The binder covers a patch of loops and short helical stretches on a redoxin family protein from Gammaproteobacteria, where exposed aromatic side chains mix with acidic and polar ones. The 71-residue minibinder meets this surface with a long loop and its second and third helices.

Target: MHRHTTTLANGCAALILLLSATVGADAASPALGRPAPAFTHRDAADWLNSKPLTLAGLRGSVVLVDFWAFECWNCYRSFAWLDTIEQRYGEQGLTVIGVHTPELASEYRRDLLQGKIAEYRLRNPVMIDNDHSYWQALGNQYWPAFYLIDRHGIVRGAFVGETHEHDANARQMQAAIEQLLAEQ

Starting binder: MVEFKKITPEEFEEVVEELKAAGVSPDSSSYEPGSHKSPQAKIKERLVDKYGSEEQFRIMAAYRERVEAEE

Computed backbone of the complex, before any changes:
């Protein structure tokens, strides 16, 4: 049984595999094939680990957008994999942008987020999305979720769920990253 | 630094039943408008407040094991 609901979801044939009953799918994301929305937060106060970035300024890079929250257990368990792909693809033109969209009331606090970023040793740029505006602009429904944006600013992939090195989600995303990096 | 207690076995069983009743998935979180007000977010916030982030993660890991064992 495959689910594509916001609560429990396993991908259909090509996208997500379940070990038991459900797979978090990147089923028919409304963002696929469209220009990625511009980042909705431009103030320095809304960025950690970098100055404010823009997708226009990132043209020529492949961008992985990672929606996460610091009390999200599944997000936490994905950090090791994210670190490996940053190491593997960063010099080839992959840029990882964390978008911290709060789930819990405490996750709205910048000071707590800053402390968790240090505790988790996250080095990628993070945009603080407290009003959920970028989450909504991409039509995201899950933590964690990942969006691949090609060198021309087009959304080419959307992936959902806790991701570990060598799992099906990781293999699919890395194959897509390699494809996008090979494109001009 | 605030010291947090560890969850007891009795408290854990109560949390498991609460998570099941709220339909909490052990594999991902879903969003609803006003997300921090959802039953799922309120349970997790209470776990963090009472037990801290690390123990909340441990509780969720144990919850996943329980749900998978019941399949």

All structures and binding effects here are computed, not measured. Each step edits the binder and is compared with the running best, initially the starting design.

## Step 1

A to G at position 41 with R to N at position 64 is predicted to weaken binding sharply. In helix 3, R64 lies against target W73 and forms a salt bridge with E162; the shorter, neutral N64 does neither. Position 41 hardly meets the target, though glycine may loosen helix 2. Both edits are dropped.

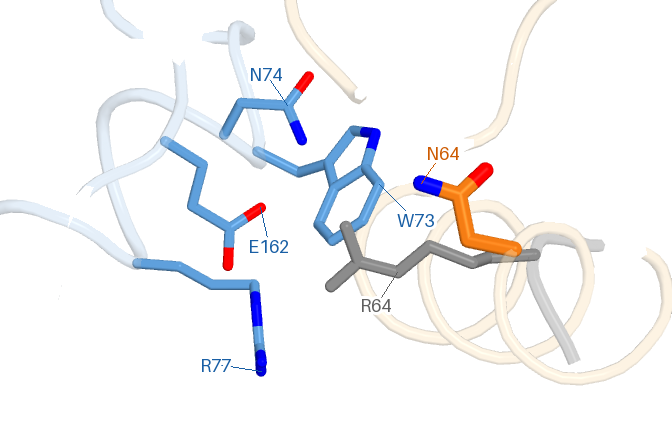
R to N at position 64 near target W73, N74, R77 and E162, with the old side chain gray, the new one orange and target residues blue. Dashes in these pictures mark polar contacts in a single prediction; some don't hold up in repeat predictions, and the text doesn't count them.

## Step 2

Together, S to L at position 28 and A to Q at position 61 are predicted to strengthen binding. Q61 keeps alanine's contact with target W73 and adds a hydrogen bond to it, a possible source of the gain. In the loop, L28 loses serine's backbone hydrogen bond to target N74. This becomes the running best.

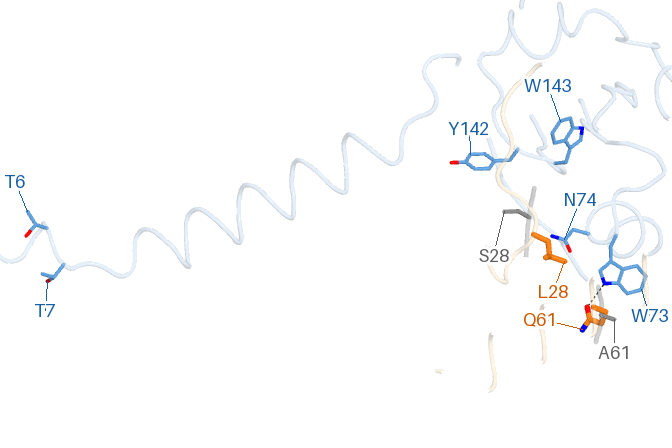
S to L at position 28 and A to Q at position 61, with target W73, N74, Y142 and W143.

## Step 3

S to Y at position 30 with Q to R at position 40 leaves predicted binding about the same. Y30 rests on target Y142, as serine does. R40 gains a salt bridge with target E103, while the binder's D27 and R64 lose hydrogen bonds to N74, so the changes may cancel. Neither edit is kept.

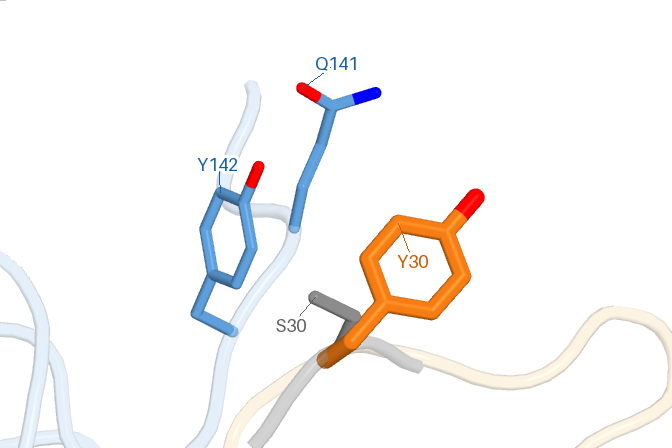
S to Y at position 30, beside target Q141 and Y142.

## Step 4

Q to H at position 56, in helix 3, is predicted to strengthen binding. Glutamine's hydrogen bonds to target E71 give way to a glancing contact, so local contacts do not explain the gain. It may arise in the binder's loop, where L28 now settles against target Y142 and V160 and S29 bonds to E103. H56 is carried forward.

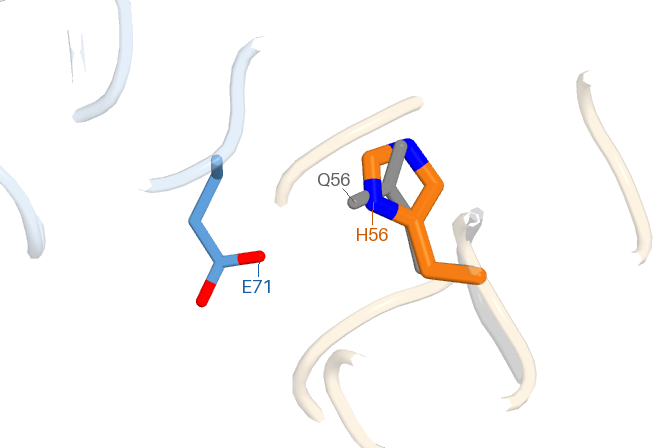
Q to H at position 56, beside target E71.

## Step 5

Changing K to R at position 44 is predicted to weaken binding. This helix 2 residue keeps its salt bridge with target E103 and its contact with L104, and adds a hydrogen bond to the E71 backbone. Binder F57 loses touch with target C72, but the contacts offer no clear explanation. Lysine stays.

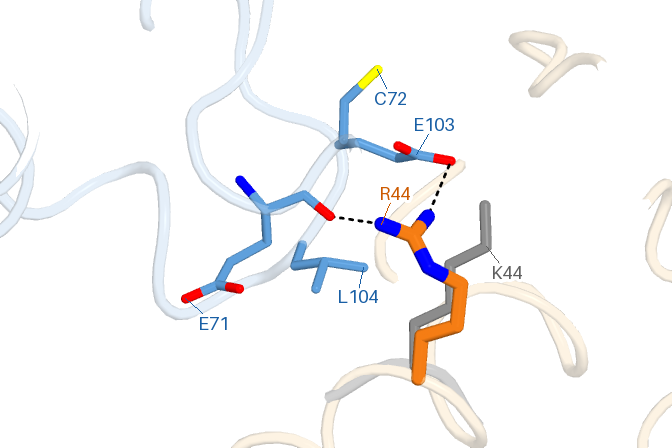
K to R at position 44, among target E71, C72, E103 and L104.

## Step 6

D to L at position 27 and H to F at position 36 are together predicted to weaken binding. Position 27 remains peripheral. H36 lies across target L104, A105 and Y108 and makes a backbone hydrogen bond with E103, whereas F36 contacts H132 instead. Leaving that patch plausibly accounts for the loss, and the pair is discarded.

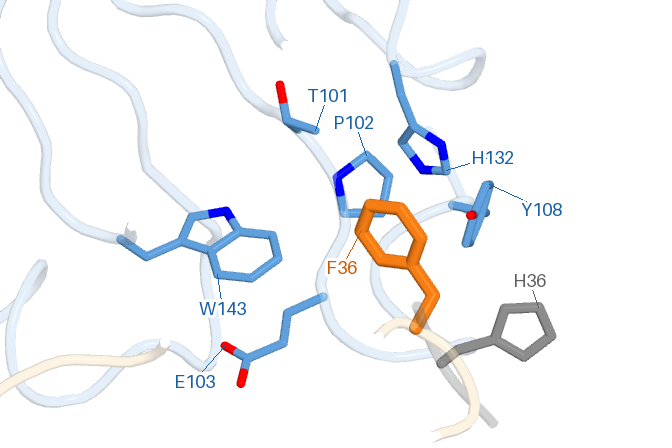
H to F at position 36, with the old binder laid onto the new pose, near target E103, Y108 and H132.

## Step 7

S to G at position 29 with S to K at position 30 is predicted to strengthen binding. G29 keeps the backbone hydrogen bond with target W143 but gives up serine's packing there and its bond to E103. K30 still rests on Y142. No new contact explains the gain, although glycine may let the loop bend more easily. Both join the running best.

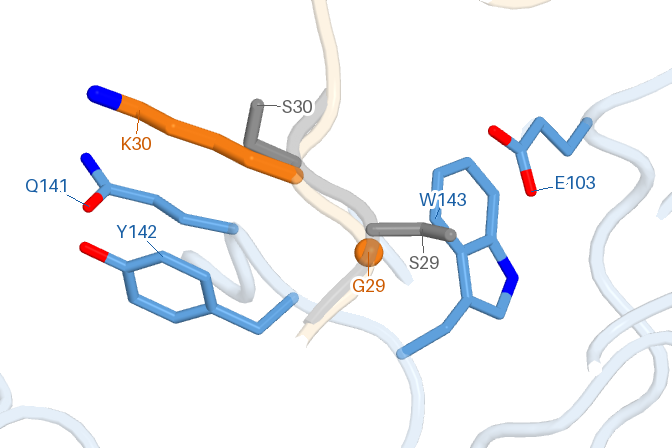
S to G at position 29 and S to K at position 30, with target E103, Q141, Y142 and W143.

## Step 8

A to G at position 41 with E to K at position 45 is predicted to weaken binding severely. E45 hydrogen bonds to the backbone of target A105 and S106 and to the S106 side chain. The edited binder has no reliable pose, so its contacts cannot be read. Lysine cannot accept hydrogen bonds as glutamate does, and glycine may unsettle the helix. Neither is retained.

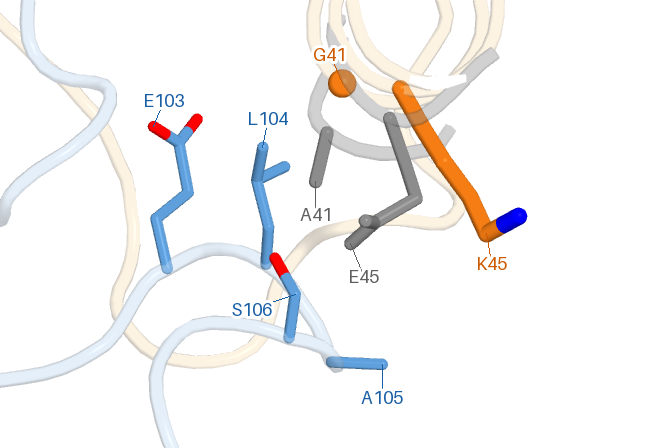
E to K at position 45 and A to G at position 41, near target E103, L104, A105 and S106.

## Step 9

Next, S to Q at position 53 with R to Q at position 64 is predicted to weaken binding. Position 53 trades hydrogen bonds with target E71 and K116 for bonds to Y120 and the F70 backbone, plus packing on E71 and W73. Q64 has no lasting contact, forfeiting W73 and E162. The binder shifts on the target, and the running best stands.

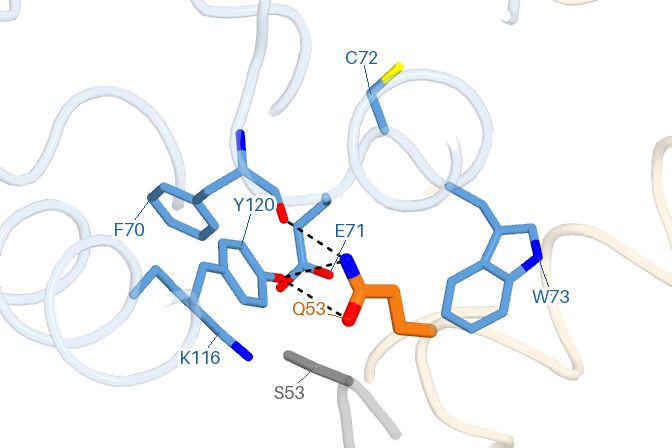
S to Q at position 53, among target F70, E71, W73, K116 and Y120.

## Step 10

On its own, D to P at position 27 is predicted to weaken binding greatly. Aspartate only brushes target N74. P27 gains a backbone hydrogen bond to it, but binder neighbors P26 and L28 lose theirs, and S35 loses its bond to target Y108. A second consecutive proline may constrain the loop unfavorably. D27 remains.

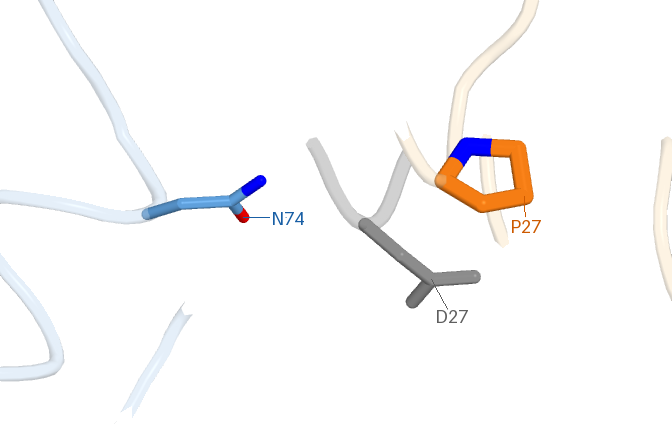
D to P at position 27, beside target N74.

## Step 11

K to F at position 30 is predicted to weaken binding substantially. Both side chains lie on target Y142, but the same three loop hydrogen bonds to N74 and Y108 disappear. Since tyrosine was tolerated in step 3, with other neighbors, the cost may depend on the surrounding loop rather than on the ring alone. K30 stays.

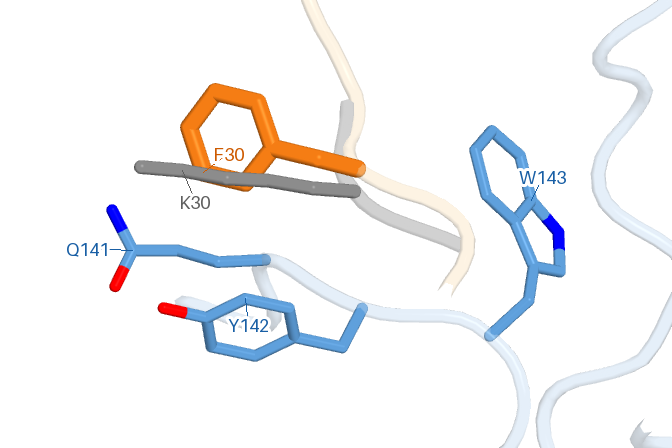
K to F at position 30, with target Q141, Y142 and W143.

## Step 12

The pairing of H to Y at position 36 and E to Q at position 45 is predicted to strengthen binding. Y36 covers target L104, A105 and Y108, as histidine does, and Q45 preserves the hydrogen bonds to A105 and S106. A larger ring or less negative charge near target E103 could help, but the nearly unchanged contacts do not settle it. Both are carried forward.

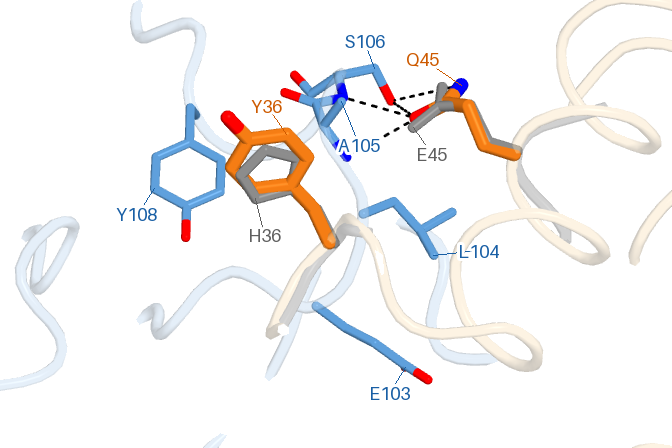
H to Y at position 36 and E to Q at position 45, with target L104, A105, S106 and Y108.

## Step 13

Reverting L to S at position 28 and Q to E at position 45 is predicted to weaken binding markedly. S28 keeps the backbone bond to target N74 but loses leucine's packing on Y142 and V160. E45 makes the same hydrogen bonds as glutamine. The lost nonpolar contact is a likely cause, though the restored charge may contribute. Both reversions are set aside.

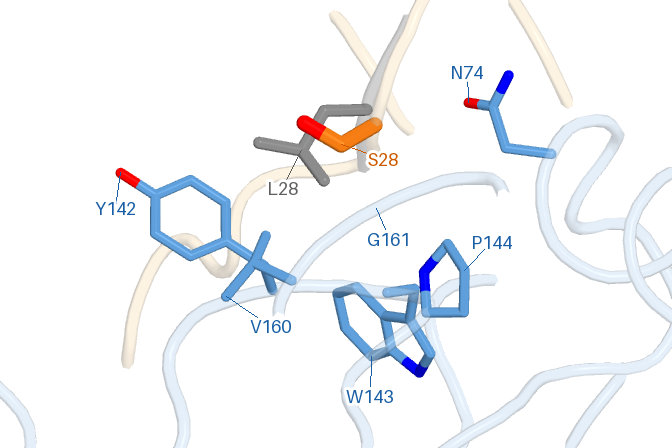
L to S at position 28, near target N74, Y142 and V160.

## Step 14

K to Y at position 30 with Y to W at position 36 is predicted to weaken binding by a wide margin. Y30 touches target Q141 as well as Y142. W36 retains Y108 but loses L104 and A105, suggesting that the larger ring fits this patch poorly. Loop bonds to N74 and Y108 also go. The running best is unchanged.

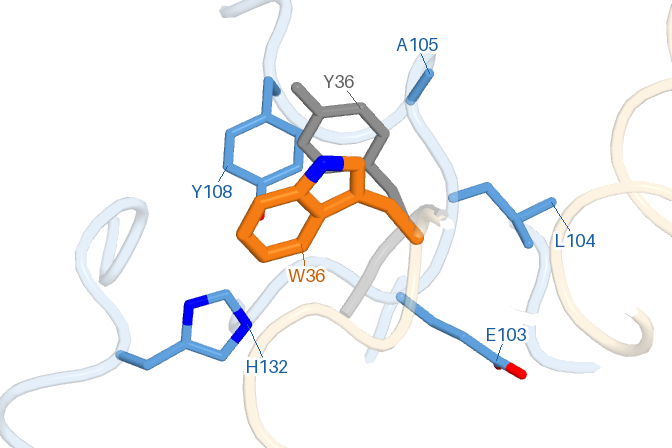
Y to W at position 36, near target L104, A105, Y108 and H132.

## Step 15

S to K at position 35 plus Y to I at position 36 is predicted to weaken binding heavily. K35 loses serine's hydrogen bond to target Y108 and merely grazes E103. I36 reaches only Y108, perhaps because a short, branched side chain cannot also span L104 and A105. Neither edit is adopted.

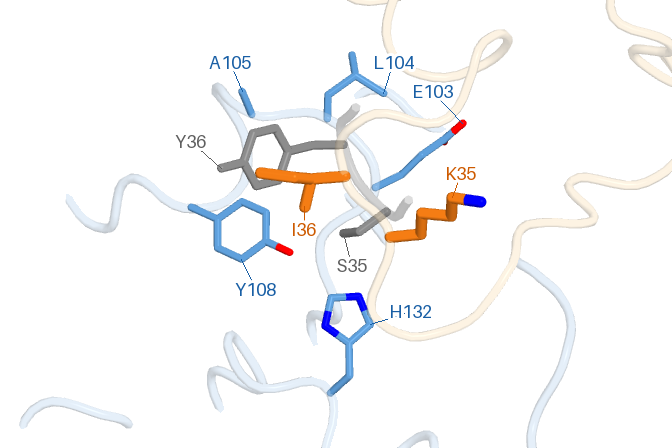
Y to I at position 36 and S to K at position 35, near target E103, L104, A105 and Y108.

## Step 16

Q to K at position 45 is predicted to weaken binding drastically. The hydrogen bonds to target A105 and S106 vanish, leaving only a faint contact with L104. Glutamate and glutamine both offer an accepting oxygen that lysine lacks, which probably matters here and in step 8. Q45 is retained.

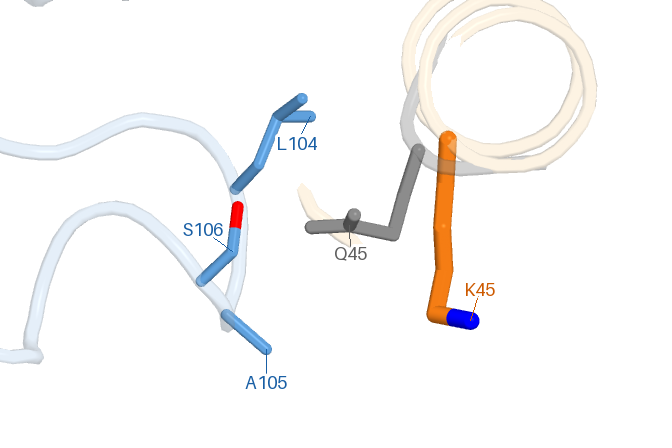
Q to K at position 45, beside target L104, A105 and S106.

## What the target wants

The overall best design comes from step 12 and carries L28, G29, K30, Y36, Q45, H56 and Q61. It has a confidently modelled interface and is predicted to bind far more strongly than the start.

Final binder: MVEFKKITPEEFEEVVEELKAAGVSPDLGKYEPGSYKSPQAKIKQRLVDKYGSEEHFRIMQAYRERVEAEE

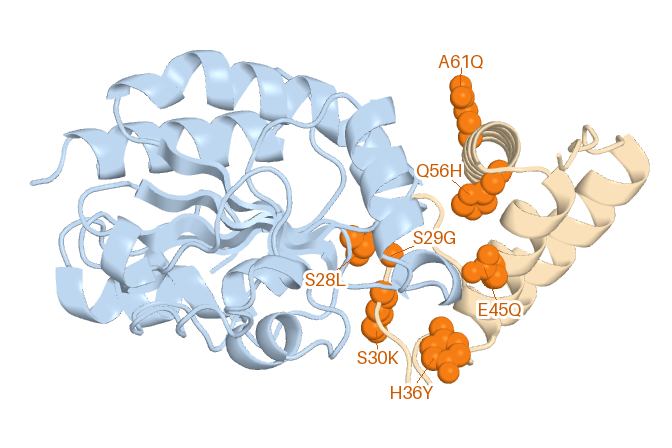
The final complex, with the target pale blue, the binder pale orange and side chains that differ from the start as orange spheres.

In the binder's loop, the predictions favor leucine at 28 against target Y142 and V160, G29 paired with K30, and tyrosine at 36 across L104, A105 and Y108. Loop backbone bonds to N74, Q141 and W143 accompany these, along with S35's bond to Y108 and the unedited Y31 on W135 and W143.

In helix 2, they favor lysine at 44 facing target E103 and a hydrogen bond acceptor at 45 for A105 and S106. In helix 3, they favor a small polar S53 and histidine at 56 beside target E71, with F57, M60, Q61 and R64 around W73 and the arginine reaching E162.

The predictions argue against proline at 27, phenylalanine at 30, arginine at 44 and lysine at 45. Glycine at 41, shorter neutral residues at 64, and phenylalanine, tryptophan or isoleucine at 36 also fare poorly, though only tested alongside other edits.